Minibinder design against Trueperella RecF

A phenylalanine on a helix near the end of the target sequence is the most distinctive residue of this site on RecF, a DNA replication and repair protein from Trueperella. The binder is a helical protein of 65 residues. All structures and binding effects here are computed estimates that experiments would need to confirm.

Target: MRLTKLQVKNWRNFHEIDFRLGQRLIIVGANATGKSNLLDVFRFLRDIASPQGGLSSAIENRGGLSTIRNLNARNFNNGHVEILVVMDDGGEEWTYNLAISRESSGLRRPTVAKEVVTRAGETILSRPNAADNADPVLLTQTHLEQIASNTKFRDVARFFEGIRYSHPSPQSIRHSSPTRTSSDAVGNGLIAEINATQERTRLARLKRIQAALQTAVPNFESLKLEIDKAGHPHLVAAFKNWRKNPANQLETEFSDGTLRLIALLWAVLSQPRSEGILLLEEPEISLNREIIQQLPSMIASVQRGKDMQVVMTSHSPDLLDDEGVASEEILVLTRGDENTQASLLSECSPESDFVDTGVLKSEAISNLINPRIGTGLVQAMQ

Starting binder: HHDDGLTDKDRARITLSFWKQAQAAYDEGTPEDREEVKQRLREALARYDFQPKFRALHHRMIAAL

Predicted structure:
């Protein structure tokens, strides 16, 4: 199963966005255009479908419906938060459409205004239904989150549950809890996850990460997992030198860039073989330019022969200008008067026309993603 | 319109530079400034004998404003 189209209405800074995507999407835009808010749509769907989650929990963890809803809509009477997802599974089209409203009285809880699932054009679910009309409290939950209610579209629920998000923090990696068995989004528990991975798989992944580090880090020799005397797992890097014993470093001594690269590569290599969406928030931070220039090719090489999708945010011209990155893989966020707009670069005119003449993608869109701010910053410090 | 001997790459870079200046003037301008930017683009199109692909590009630039 793959996500092929996303439409979102009244979500945070977005009034309406509608775009198609393939194996890879790179979201670009100036600061405060809402790149993270767009990734958060995918995370919201995951949180609804998660075993310990649900609609109510996903909204509450975000500060409530008023925080999620478009802040610039003045009259919210008809401005439901709405998400439409189109998916492909072996040539068969699935859709999931969720609209969120609020109770008119009482506790004013968030409610399902619409929940529709289709398969090959056939309606599998359409809510509100007769059961919902008889018992409106049922509208406080999606069917997506309920094992008993999603039997006919459980593959959709599993697909959303499988969405992964990575925004690693070097400090969270260095100071990871030794009792975790899985990494969170910021890399807390990454080393424990590596240790808990089946040995053959762990060694294969670490060998590939080692090969990348040997290319990217001067004098880098090897990377391995070791257990200390207290029983805690560590990453150990060995570096070439002129002595018999190589210089060794623990993860606490790795550079921020090395830690972020390890976390990125582990996240990409750990994706399921058959399907899944990996969300990467600014994966290029703290990496050298030469490494950034190789990221698109590296990700594509892991994606080859998998139904894996990668959605990432970026500010890097070097990611965008890779010859293997097509204009239909770049989503450009631009600030309008009140709301952010989103358009694939392939659909931007005259920008896509400039790219067709041989202009670099980053150059063609530079005014859209790096607007002029004048000299006021210097003046403010005076 | 530029000197003889310009490559298509040179023309693309010149056109892009002109477009970025036009975008900036349009975005920062009054309604009258915005109309002036459009008029200057139309005048360039009328005055210079662009190759077909750059002529089409100038039309798309005007249409985008």

At the start, binder T15, L16 and W19 on helix 1 and L57 and M61 on helix 3 surround that phenylalanine, target F354. Binder K20 and Q23 hydrogen-bond to the target's E363 to N367 stretch, and binder R60 forms a salt bridge with target D353. Each mutant is compared with the parent, the best design so far.

Mutant 1. When L to A at position 16 and W to P at position 19 are applied, predicted binding weakens sharply. In the parent, both residues lie against target F354, with L16 also reaching target V359 and E363, and W19 target P350. The mutant has no reliable pose. Lost nonpolar surface and a proline within helix 1 are both plausible causes, and neither change is kept.

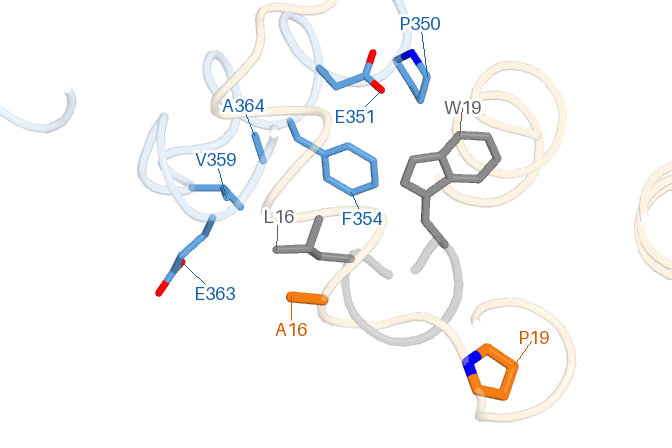
L to A at 16 and W to P at 19, overlaid on the parent's pose near target P350, F354 and V359, with old side chains gray, new ones orange and target residues blue. Dashes in these pictures mark polar contacts in a single prediction; a bond that most other predictions lack is treated as absent in the text.

Mutant 2. With M to D at position 61, modelled recognition of the target is far poorer. The methionine rests on target P350 and F354, whereas the mutant cannot be placed with confidence. A carboxylate is probably costly to bury against these nonpolar rings, and M61 stays.

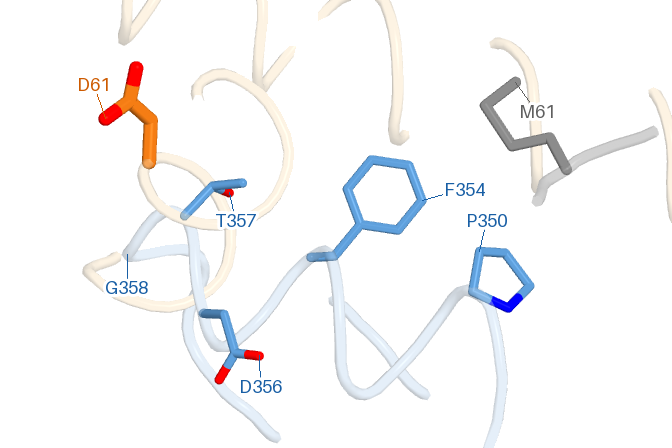
M to D at 61, overlaid on the parent's pose near target P350 and F354.

Mutant 3. Against the parent, T to I at position 15 computes as negative for binding. The threonine contacts target F354, and isoleucine yields no dependable pose. Room beside the ring may be too tight for a larger branched side chain. The change is dropped.

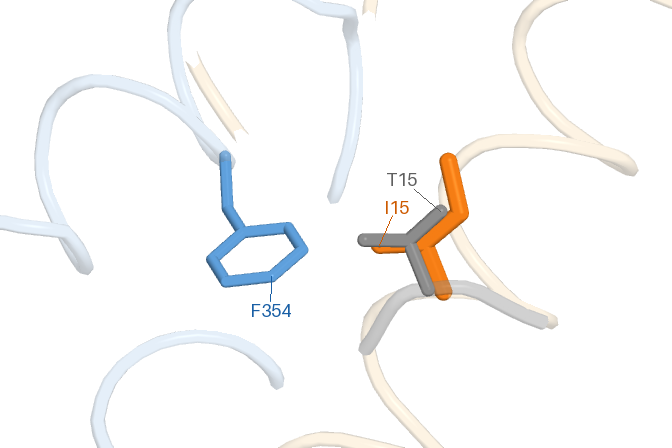
T to I at 15, beside target F354.

Mutant 4. The predicted consequence of A to I at position 12 is stronger binding. Alanine only grazes target F354, T357 and V359, while isoleucine packs against the first two. The pose shifts, and binder W19 gains a hydrogen bond to target E351 and contacts with target L377 and V378. Binder L16 leaves target E363, and binder R60 loses its salt bridge. The better seating of W19 may matter as much as the isoleucine itself. This mutant becomes the parent.

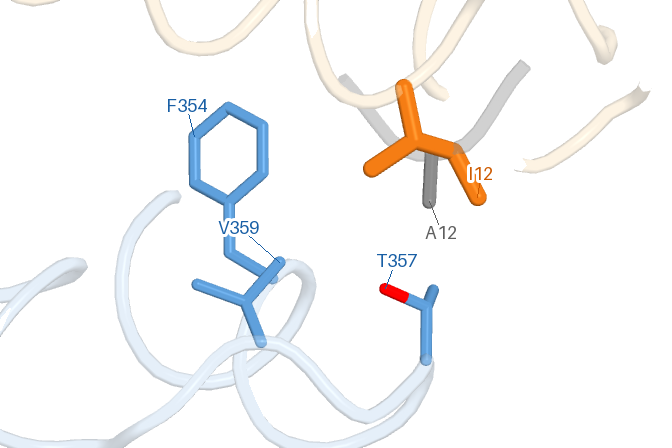
A to I at 12, with target F354, T357 and V359.

Mutant 5. The model suggests that T to S at position 7, R to K at 13, Q to M at 23 and F to Q at 54 leave affinity far lower than before. In the parent, loop residue T7 has no steady target contact, R13 pairs with target E363, Q23 brushes target N367 and its surroundings, and F54 packs against target D353, F354 and T357. No convincing pose emerges. Losing the aromatic ring is a likely contributor, but the four changes cannot be separated, and all are discarded.

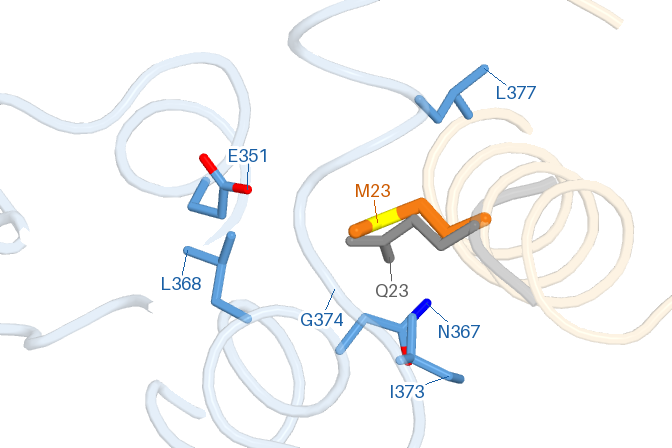
Q to M at 23, near target N367, I373 and L377.

Mutant 6. With M to L at position 61, the predicted interaction is essentially preserved. In the shifted pose methionine only skims target M381, while leucine packs against both it and target L377. The added contact brings no clear gain. Either nonpolar residue seems acceptable, and the parent keeps methionine.

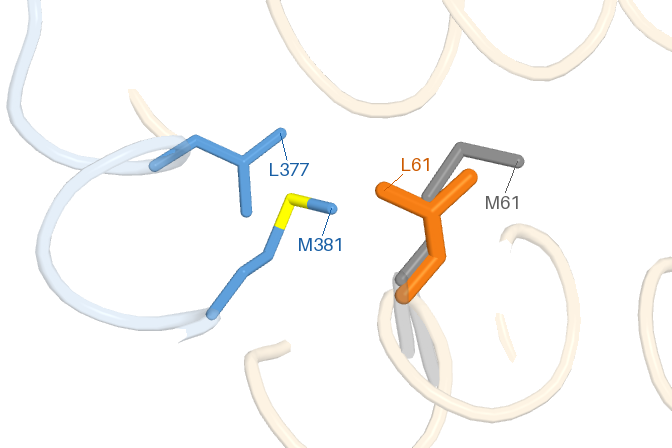
M to L at 61, with target L377 and M381.

Mutant 7. When I to R at position 12 is applied, binding is expected to weaken. Arginine touches target T357 and hydrogen-bonds to its side chain and backbone, but gives up the isoleucine's contact with target F354. The new bonds apparently do not repay placing a long, charged group here, so I12 remains.

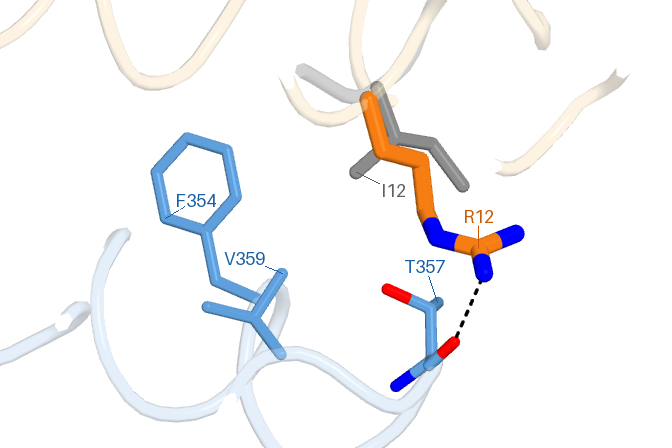
I to R at 12, with target F354, T357 and V359.

Mutant 8. With W to N at position 19, A to Q at 24, Y to L at 26 and L to I at 57, modelled recognition is poorer. N19 still touches target P350 and F354 but loses the tryptophan's reach to target E351, L377, V378 and M381. Q24 and L26 make no steady contact, whereas A24 grazes target I373 and Y26 covers target G376, L377 and A380. I57 keeps target P350 but trades F354 and M381 for D353. The pose moves, costing binder K20 and D27 their hydrogen bonds to the target backbone. Removing two aromatics probably hurts, though no change is isolated. The parent stands.

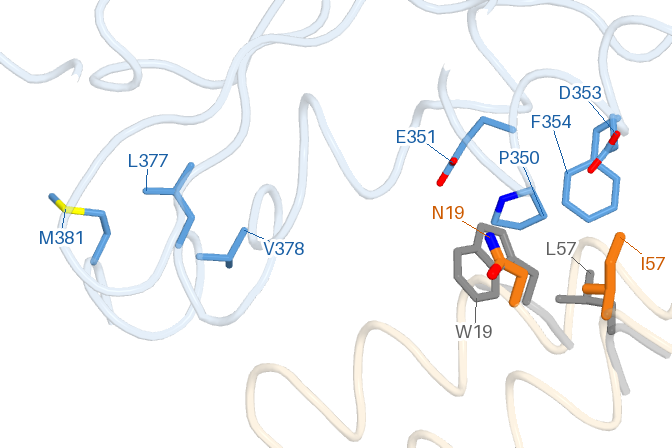
W to N at 19 and L to I at 57, near target P350, F354 and L377.

Mutant 9. Against the parent, Y to F at position 26 computes as positive for binding. Both rings lie on target G376, L377 and A380, so the contacts do not explain the gain. This nonpolar patch may simply favor a ring with no hydroxyl to strip of water. F26 is carried forward.

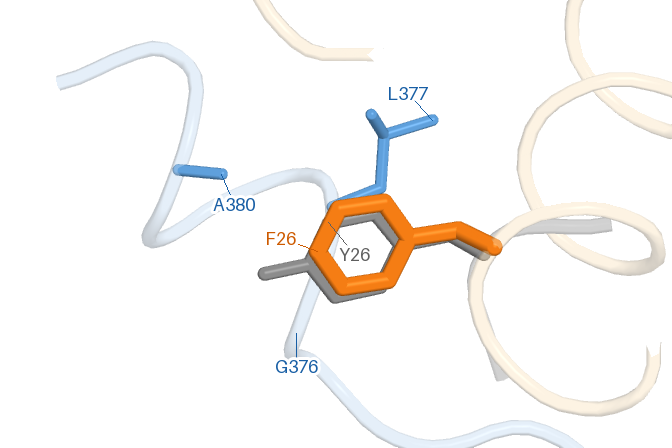
Y to F at 26, with target G376, L377 and A380.

Mutant 10. The predicted consequence of I to G at position 12 and T to A at position 15 is stronger binding. Glycine gives up the isoleucine's packing and only skims target F354, T357 and V359, while A15 keeps the threonine's contact with F354. Binder K9 now meets target G358, and binder L16 gains target E363 and A364. The smaller pair may let helix 1 settle closer, which would make bulk at 12 just one way to fit. Both changes are kept, and neither can take the credit alone.

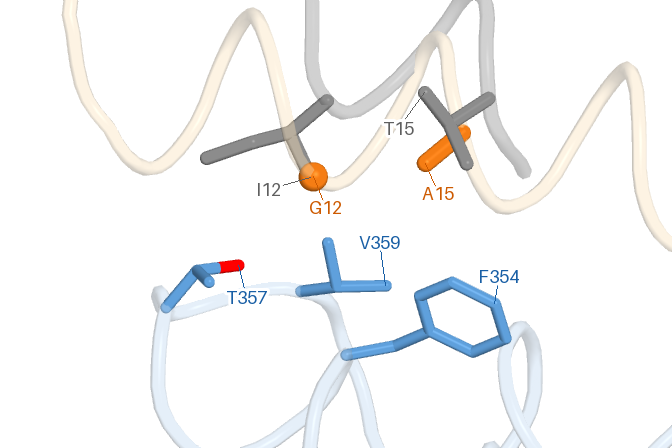
I to G at 12 and T to A at 15, with target F354, T357 and V359.

Mutant 11. The model suggests that D to E at position 10 leaves affinity much lower than before. Neither side chain on helix 1 has steady contact with the target, yet the pose shifts. Binder A15 leaves target F354, and binder W19 loses target E351 and L377. Binder L57 and R60 pick up target D353, and binder K9 forms a backbone hydrogen bond with target T357. The contacts do not show why one extra methylene moves the binder. D10 is retained.

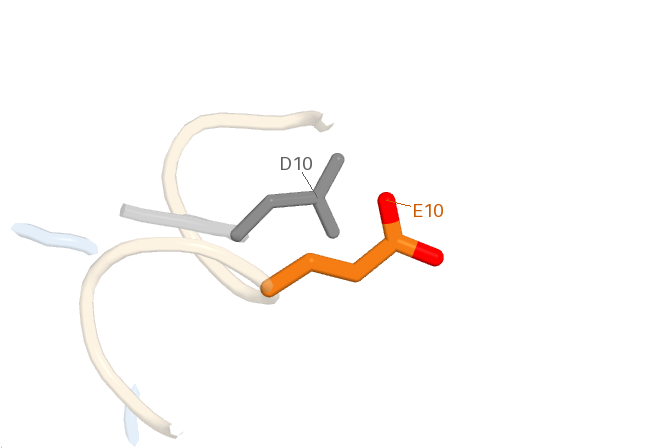
D to E at 10, with no target residue close enough to draw.

Mutant 12. With E to Q at position 28, L to I at 41, D to N at 49 and H to F at 58, the predicted interaction is strengthened. Only position 28, on helix 1, touches the target, exchanging a salt bridge with target R372 for a hydrogen bond to its backbone. Binder L57 also loses target M381. These contacts offer no clear explanation, although shedding two negative charges could help near an acidic site. All four changes enter the parent.

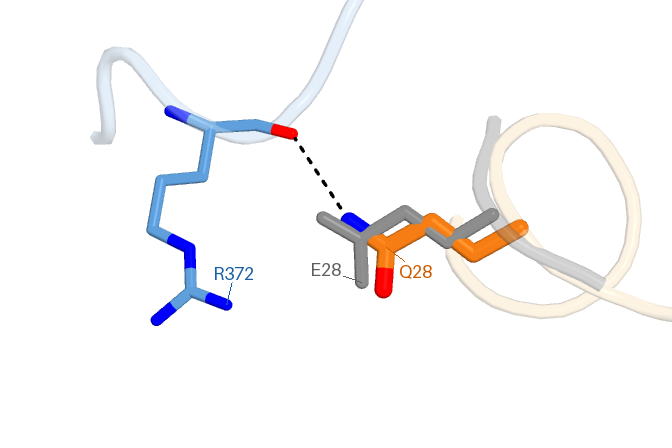
E to Q at 28, with target R372.

Mutant 13. When W to F at position 19, Q to Y at 23, R to K at 47 and F to D at 54 are applied, predicted binding falls steeply, and no trustworthy pose remains. Phenylalanine cannot make the tryptophan's hydrogen bond to target E351. The parent's Q23 bonds to target N367 and touches target I373, while R47 on helix 2 has no steady contact. Aspartate at 54 would replace a ring with a negative charge beside target D353. Several causes are thus possible, and the set is rejected.

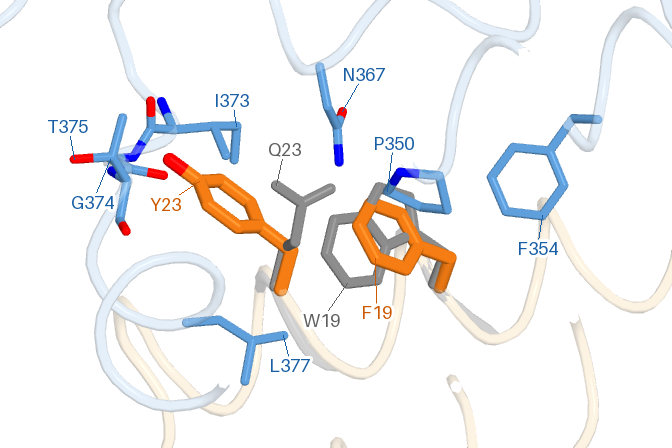
W to F at 19 and Q to Y at 23, overlaid on the parent's pose near target F354, N367 and I373.

The best design overall is mutant 12, with a confidently modelled interface and predicted binding far better than at the start. It carries G12, A15, F26, Q28, I41, N49 and F58.

Final binder: HHDDGLTDKDRGRIALSFWKQAQAAFDQGTPEDREEVKQRIREALARYNFQPKFRALFHRMIAAL

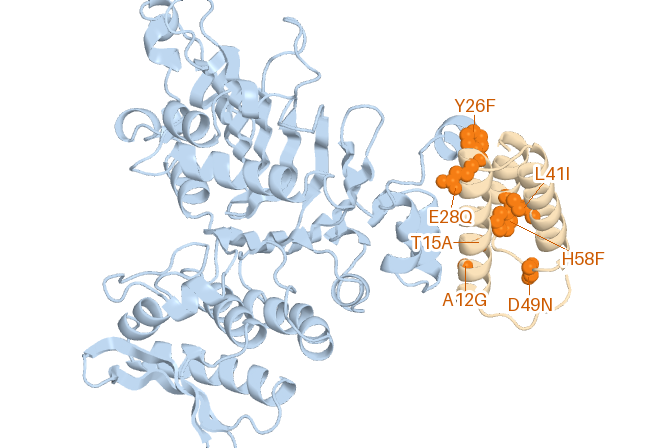
The final complex, with the target pale blue, the binder pale orange and side chains that differ from the start as orange spheres.

The predictions favor nonpolar cover for target F354, supplied by binder A15, L16, W19, F54 and L57. Tryptophan suits position 19 because it also reaches target L377, V378 and M381 and hydrogen-bonds to target E351, although it is only ever replaced alongside other changes. Phenylalanine is preferred to tyrosine at 26, methionine or leucine serves at 61, and small residues work as a pair at 12 and 15.

Around this core, the favored model uses polar side chains, none tested alone. Binder K20 bonds to target E363 and S366, Q23 to target N367, D27 and Q28 to the backbone of target G374 and R372, and K53 pairs with target D353. The predictions argue against arginine at 12, isoleucine at 15, aspartate at 61 and glutamate at 10, and against combinations that remove W19 or F54.